# Tuning a nanobody against a YopX domain protein

The target was a YopX protein domain-containing protein: MKIKNIKFKAKQLNSGKWFEGDLVRLGNRVCIGGDHIKDGITDVDPSTVCMFTGLKDCEGNETWEGDILQDVDDDDIKYVVIFDVGAFLARKEGLYTSIPLHECVGSLGNDVITYAKVVGNKFDKKE

The starting nanobody, numbered sequentially along its chain, was: EVQLLESGGGEVQPGGSLRLSCAASGFTFSSYPMSWYRQAPGKQREWVSTITTSGSAYYAESVKGRFTISRDNAKNTLYLQMSSLRAEDTAVYYCAKGKRPRIFLSEKGVEYWGQGTLVTVKP

Backbone model:
């Protein structure tokens, strides 16, 4: 497991801004931590915690749990990235068909989802 | 020239079984995920199943547990074993090759279609 791929993001309490870093649990508090954060830590909404998948989309954007991916061949086909059954899955919106996210990567192992792009995240406003 | 030739369709009683085959040529079969689609009379064509290059299989909810997709890369052949057939499984079944070496669930991702093989499940 590559340490650079072990990271989380979540929405800061009050501001609702995304913060990226280490997931830190302190008693009942859920926080994101890191050197880039004032005072090293910030409290977040636990329901918005998203894991990094370790993969980028076809436009070079990092992909995260809760992301909405759009198929490059069909703008009407969208997937939500979920973590379930020990894996990241792409679940088609409106249907219960799921595809393991690793099936979306090119054969050369470049950690790139070659045929979908991030168009949003389920914890942002509905579209 | 890419060709996909389905066979094995026919009439069957409810609860029966059929095995469909798709003979593929004109491309590197082992490098592509392959899919089955079906089209019932008066309906839009729908995705049934996909098998990856490594042999992982995915199914539409309506056929899960009853249909089994498989492939023989040495024979360039895709299979669909259908069991516990129901009247709603009556359709023309199509073998499909996608535009990309990736799983596809949408007709827009299909590059080549076979001519189809009719499966009729008697009421």
């Amino acid at each position: 497991m590559k340490i650079k791929n072990i990271k989380f993001k979540a929405k800061q309490l009050n501001s609702g801004k995304w913060f990226e870093g280490d997931l830190v649990r302190l008693g009942n508090r859920v926080c994101i931590g890191g050197d880039h954060i004032k005072d090293g830590i910030t409290d977040v909404d636990p329901s918005t915690v998203c894991m990094f998948t370790g993969l980028k989309d076809c436009e070079g954007n990092e992909t995260w749990e809760g992301d909405i991916l759009q198929d490059v061949d069909d703008d009407d086909i969208k997937y939500v990235v979920i973590f379930d059954v020990g894996a990241f899955l792409a679940r088609k919106e409106g249907l219960y068909t799921s595809i393991p996210l690793h099936e979306c990567v090119g054969s050369l192992g470049n950690d790139v989802i070659t045929y979908a792009k991030v168009v949003g995240n389920k914890f942002d406003k509905k579209e | 020239e890419v060709q996909l030739l389905e066979s094995g369709g026919g009439e069957v009683q409810p609860g029966g079984s059929l095995r469909l085959s798709c003979a593929a040529s004109g491309f590197t079969f082992s490098s592509y995920p392959m899919s089955w689609y079906r089209q019932a009379p008066g309906k839009q064509r729908e995705w049934v199943s996909t098998i990856t290059t490594s042999g992982s299989a995915y199914y539409a909810e309506s056929v899960k547990g009853r249909f089994t997709i498989s492939r023989d890369n040495a024979k360039n052949t895709l299979y669909l074993q259908m069991s516990s057939l129901r009247a709603e499984d009556t359709a023309v079944y199509y073998c499909a090759k996608g535009k990309r070496p990736r799983i596809f669930l949408s007709e827009k991702g299909v590059e080549y279609w076979g001519q189809g093989t009719l499966v009729t499940v008697k009421p």

Every structure and binding effect here was computed, not measured.

## CDR2 and CDR3 at the target's loops

Step 1 put tryptophan in place of Tyr58, arginine in place of Ile103 and aspartate in place of Lys108. The old residues touched target Pro100, Ile99 and Asp74 respectively, the lysine through a salt bridge. Together, the changes lowered predicted affinity relative to the parent, the best design so far. No reliable pose emerged, but aspartate may have repelled target Asp74.

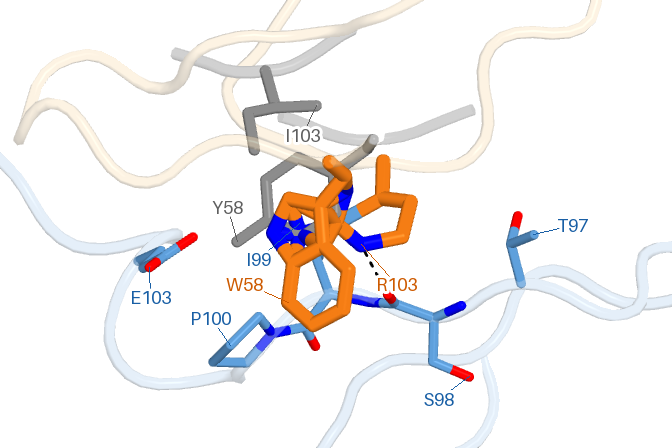
Tryptophan at binder 58 and arginine at 103 with target Ile99, Pro100 and Glu103, showing old side chains in gray, new ones in orange and target residues in blue. Here and below, any dashes link polar atoms that lie close in one sampled model; a bond that most other predictions lack is treated as absent in the text.

Step 2 tried arginine in place of Thr52, isoleucine in place of Tyr58 and threonine in place of Lys108, residues that lay against target Glu103, Pro100 and Asp74. Set against the parent, the variant's modelled binding was inferior. Its placement was uncertain, though losing an aromatic ring and a salt bridge could explain the drop.

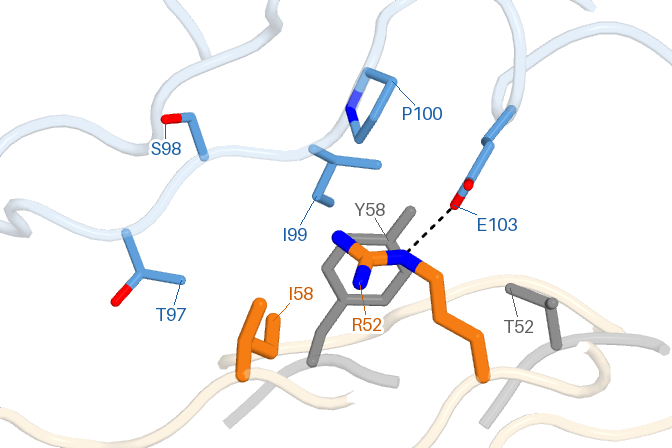
Isoleucine at binder 58 and arginine at 52, with target Pro100 and Glu103.

Step 3 put tyrosine in place of Thr52 and threonine in place of Tyr58, beside target Glu103 and Pro100, plus histidine in place of Arg100, which paired with target Asp73 and touched Tyr115. Predicted affinity came out lower. Without a dependable structure, no single change could be blamed.

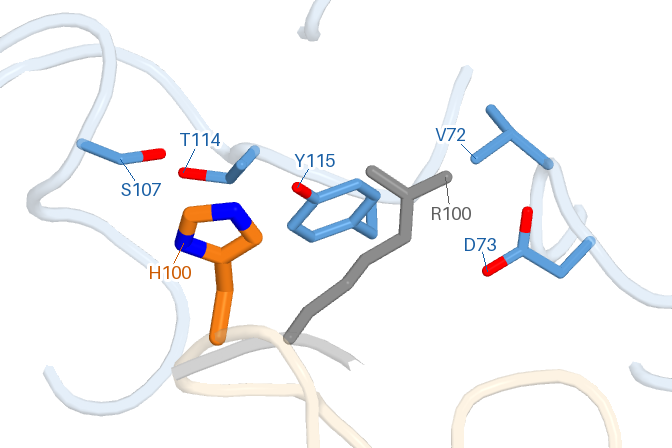
Histidine at binder 100, with target Asp73 and Tyr115.

## Around target Asp73, Asp74 and Glu103

Step 4 used threonine in place of Ser106, which hydrogen-bonded to target Asp74 and touched Ile77. With this change, the complex was expected to be less stable, and its geometry was unresolved. Threonine keeps the hydroxyl, so its extra methyl group may have crowded the site.

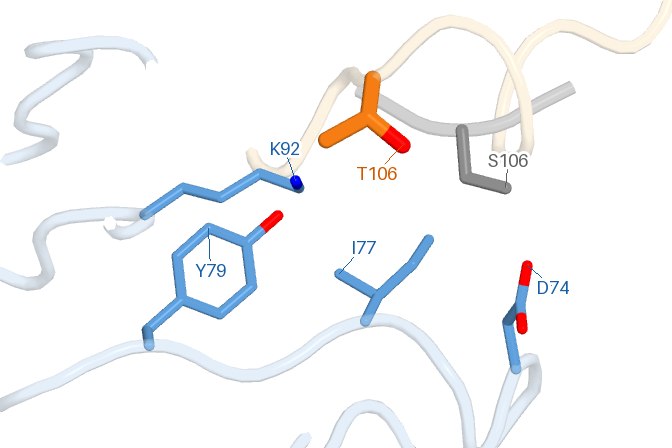
Threonine at binder 106, with target Asp74 and Ile77.

Step 5 brought tryptophan in place of Arg100, asparagine in place of Arg102 and methionine in place of Ile103. Both arginines met target Asp73 and Tyr115, Arg102 also reached target Asp71, and the isoleucine touched target Ile99. Computed binding was weaker, with no clear pose. Removing two positive charges beside an acidic loop was a plausible cause.

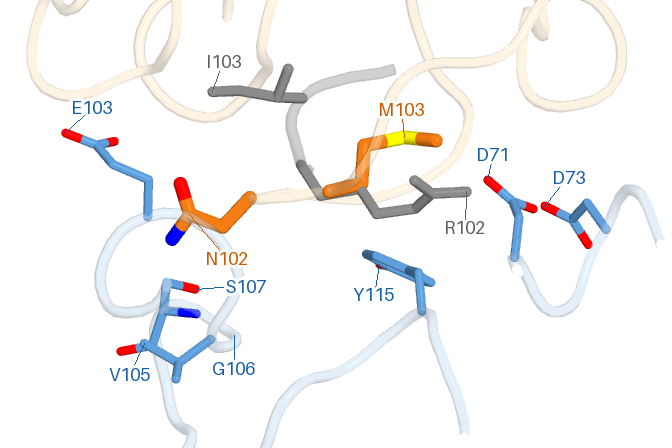
Asparagine at binder 102 and methionine at 103, with target Asp71, Asp73 and Tyr115.

Step 6 put serine in place of Thr52, tyrosine in place of Pro101 and serine in place of Phe104. The threonine rested on target Glu103, while the other two had no consistent partner. The combination raised predicted affinity greatly, and this variant became the parent.

Binder Ser52 now hydrogen-bonded to target Glu103, as did binder Ser54. The new Tyr101 lay against target Ser107 and Leu108 and made a backbone hydrogen bond to target Thr114, while the new Ser104 only grazed target Asp71 and Asp73. Binder Lys99 took over the salt bridge to target Asp73 from binder Arg100. Removing proline may have let CDR3 settle differently, and the smaller serine may have suited the glutamate, but no change was tested alone.

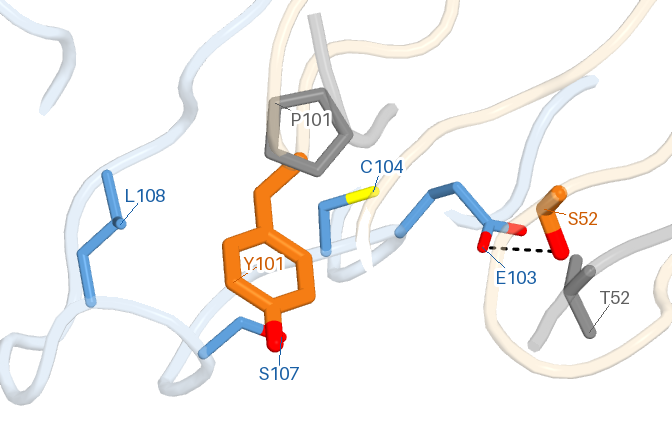
Tyrosine at binder 101 and serine at 52, with target Glu103, Ser107 and Leu108.

## The surface near target Tyr115

Step 7 tried glutamine in place of Ser56, serine in place of Tyr59 and asparagine in place of Arg102. Ser56 hydrogen-bonded to target Glu103, and Tyr59 brushed target Thr97. The arginine held four target residues: Asp73 by a salt bridge, Thr114 by a hydrogen bond to its backbone, and Val72 and Tyr115 by packing. Against the new parent, modelled binding was far inferior. No pose was trustworthy, but losing that network seemed the likeliest cause.

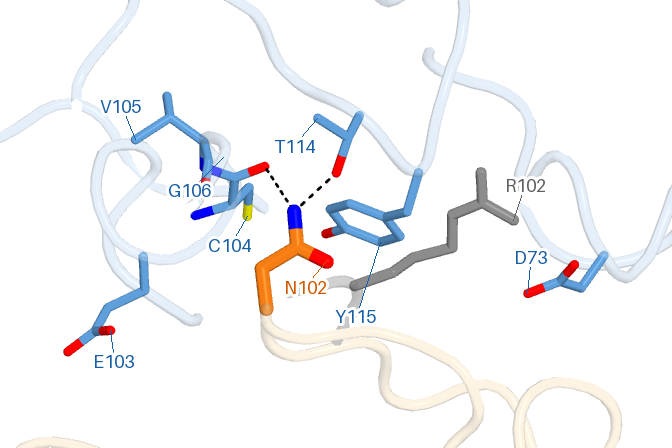
Asparagine at binder 102, with target Asp73, Thr114 and Tyr115.

Step 8 put serine in place of Arg100, which by now only skimmed target Leu108. Predicted affinity was much lower, and the binder could not be placed reliably. The contacts did not explain this, although the arginine may have contributed through overall charge or loop shape.

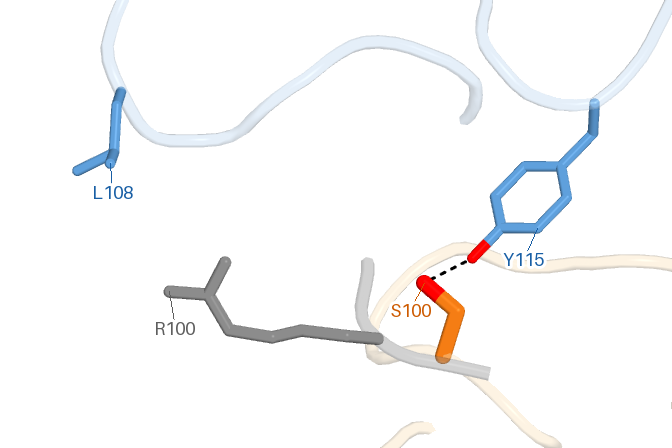
Serine at binder 100, with target Leu108 and Tyr115.

Step 9 tested tyrosine in place of Arg102, the partner of target Val72, Asp73, Thr114 and Tyr115. With tyrosine there, the complex was expected to be far less stable. No convincing structure resulted, but a neutral ring presumably could not replace a flexible, charged side chain.

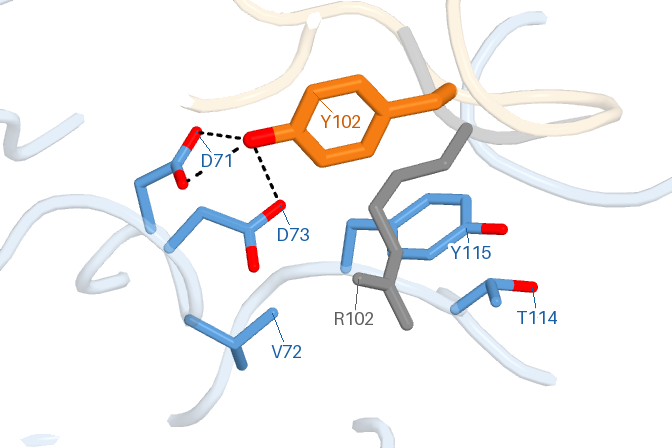
Tyrosine at binder 102, with target Val72, Asp73 and Tyr115.

Step 10 put arginine in place of Tyr58, proline in place of Tyr101 and alanine in place of Ile103. Tyr58 covered target Thr97, Ile99 and Pro100 and hydrogen-bonded to Glu103. Tyr101 met target Ser107, Leu108 and Thr114, and the isoleucine touched target Ile99, Glu103 and Tyr115. Computed binding was far weaker and the pose uncertain, perhaps because so much packing surface went at once.

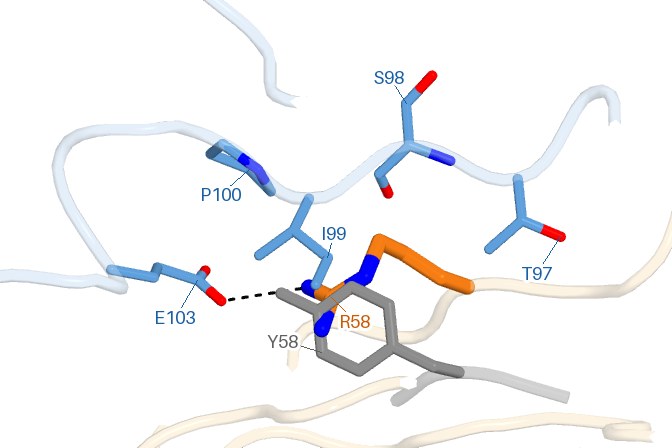
Arginine at binder 58, with target Thr97, Ile99, Pro100 and Glu103.

Step 11 put serine in place of Arg102, again at the salt bridge to target Asp73. This cut predicted affinity sharply. The serine hydrogen-bonded to target Thr114 and the backbone of target Cys104. Binder Arg100 returned to target Asp73 and Tyr115, and binder Trp47 touched target Thr97, but binder Ser52 and Ser54 lost their bonds to target Glu103. The new contacts apparently could not make up for the lost ones.

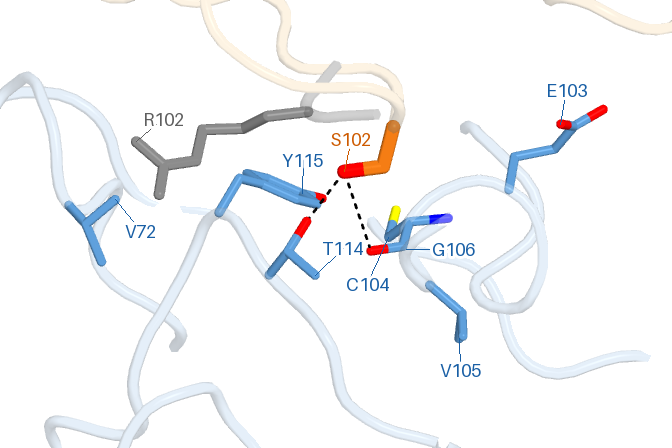
Serine at binder 102, with target Cys104, Thr114 and Tyr115.

## Target Ile99 and the surrounding loops

Step 12 tried phenylalanine in place of Leu105, which sat against target Thr97 and Ile99. Compared with the parent, modelled binding was superior, and the change was carried forward.

The ring kept target Ile99 and reached Lys92 and Leu95. Binder Trp47 also met target Leu95, and binder Tyr101 shifted from target Ser107 to Gly106. Binder Tyr58 left target Pro100, and binder Lys99 lost its packing against target Asp73 while keeping the salt bridge. The broader side chain probably covered this largely nonpolar patch more fully.

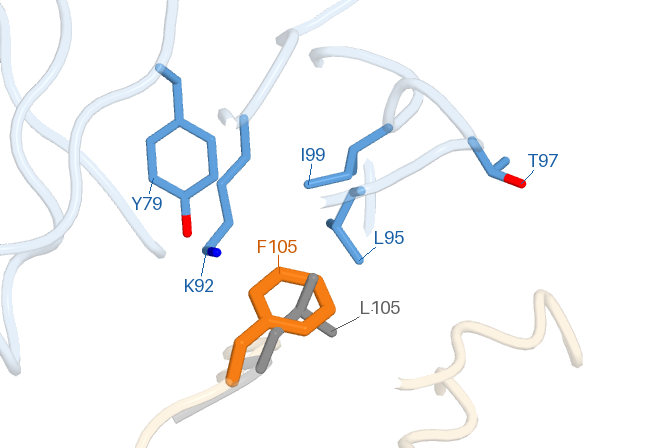
Phenylalanine at binder 105, with target Lys92, Leu95 and Ile99.

Step 13 put lysine in place of Ser52, tyrosine in place of Thr53 and serine in place of Tyr58. Ser52 and Tyr58 both hydrogen-bonded to target Glu103, the ring also covered target Leu95, Thr97 and Ile99, and Thr53 grazed target Cys104. Predicted affinity was far below the new parent's, with no settled pose. Added bulk at two positions and a missing ring at the third may have spoiled the fit.

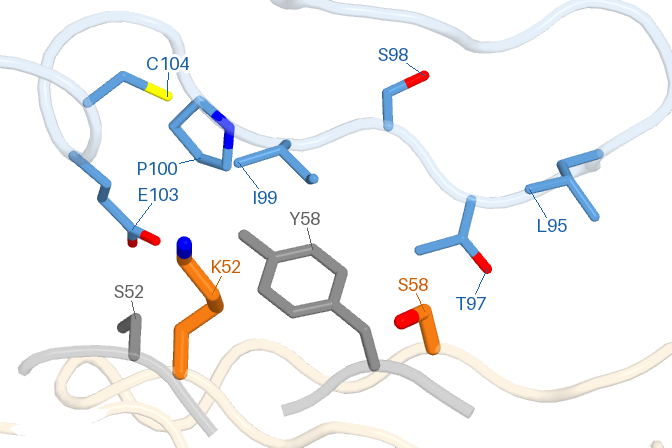
Serine at binder 58 and lysine at 52, with target Leu95, Ile99 and Glu103.

Step 14 brought asparagine in place of Tyr58, phenylalanine in place of Tyr101 and proline in place of Arg102. Their target partners included Ile99, Gly106 and Asp73 respectively. The resulting complex was expected to be much less stable, and its arrangement was unclear. Proline removed a charge and may also have distorted CDR3, though the other changes could have contributed.

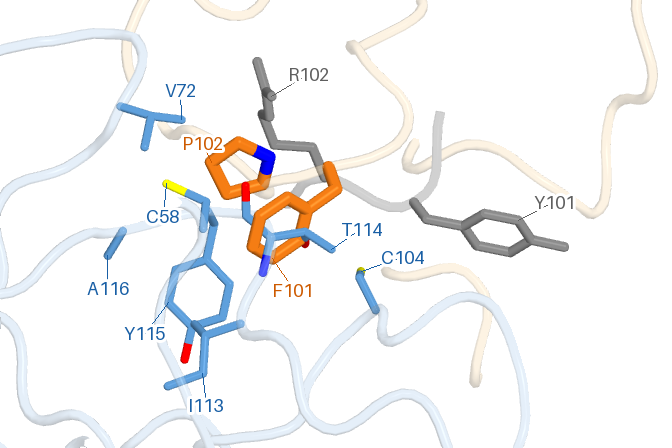
Phenylalanine at binder 101 and proline at 102, laid onto the parent's pose, with target Val72, Thr114 and Tyr115.

Step 15 tested arginine in place of Ser106, still hydrogen-bonded to target Asp74. Computed binding was far weaker, and no pose was reliable. A positive charge might seem to suit an aspartate, but as with threonine, the result suggested too little room.

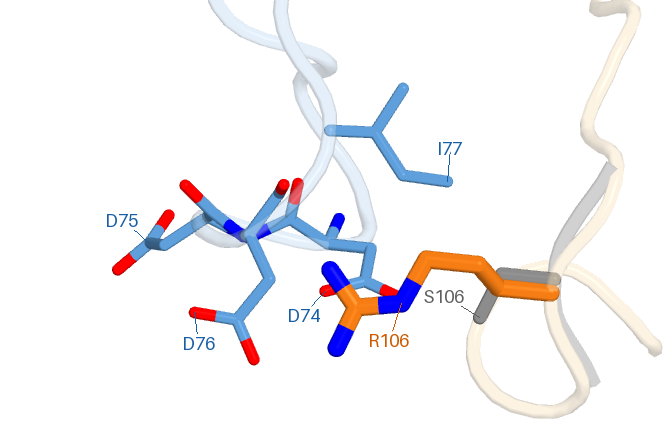
Arginine at binder 106, laid onto the parent's pose, with target Asp74, Asp75, Asp76 and Ile77.

Step 16 put tyrosine in place of Ser54, arginine in place of Tyr58 and asparagine in place of Ile103. All three old residues touched target Glu103, the serine only lightly. The tyrosine also covered the patch around target Ile99, and the isoleucine met target Tyr115. The changes lowered predicted affinity greatly. The structure was uncertain, but polar replacements probably served those two packing positions poorly.

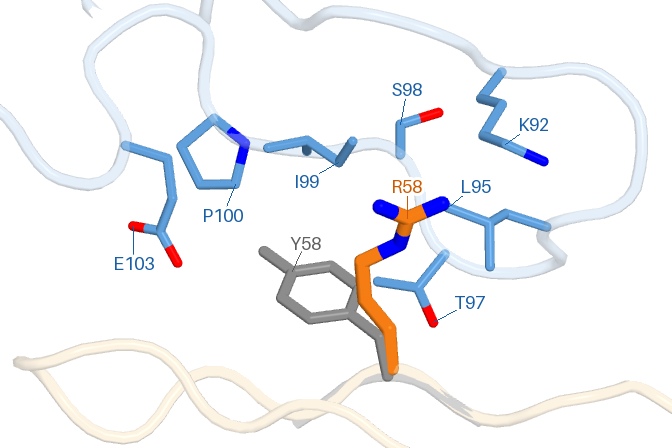
Arginine at binder 58, laid onto the parent's pose, with target Leu95, Ile99 and Glu103.

## The whole interface

The best design came from step 12 and carried Ser52, Tyr101, Ser104 and Phe105. Its predicted binding was far better than the starting nanobody's, with moderate confidence in the modelled interface.

Its sequence was: EVQLLESGGGEVQPGGSLRLSCAASGFTFSSYPMSWYRQAPGKQREWVSTISTSGSAYYAESVKGRFTISRDNAKNTLYLQMSSLRAEDTAVYYCAKGKRYRISFSEKGVEYWGQGTLVTVKP

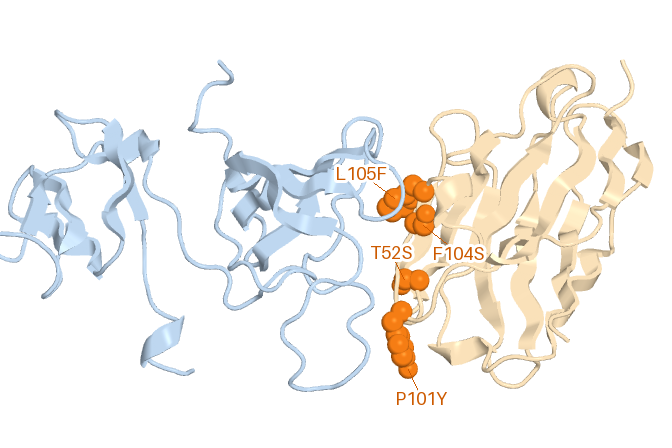
The final complex, with the target in pale blue, the binder in pale orange and side chains that differ from the start as orange spheres.

The predictions favored positive charge facing the target's acidic loop, with binder Lys99 and Arg102 at target Asp73 and binder Lys108 at target Asp74. Single changes supported keeping arginine at binder 102 and 100, a small serine at 106 and an aromatic phenylalanine at 105.

The favored design also ringed target Glu103 with hydroxyls from binder Ser52, Ser56 and Tyr58, and drew packing from binder Tyr58, Tyr101 and Ile103. That evidence was less direct, since these positions changed only in combinations. The predictions argued against removing the CDR3 arginines, enlarging binder Ser106 and, more tentatively, trading the packing residues for small or charged ones.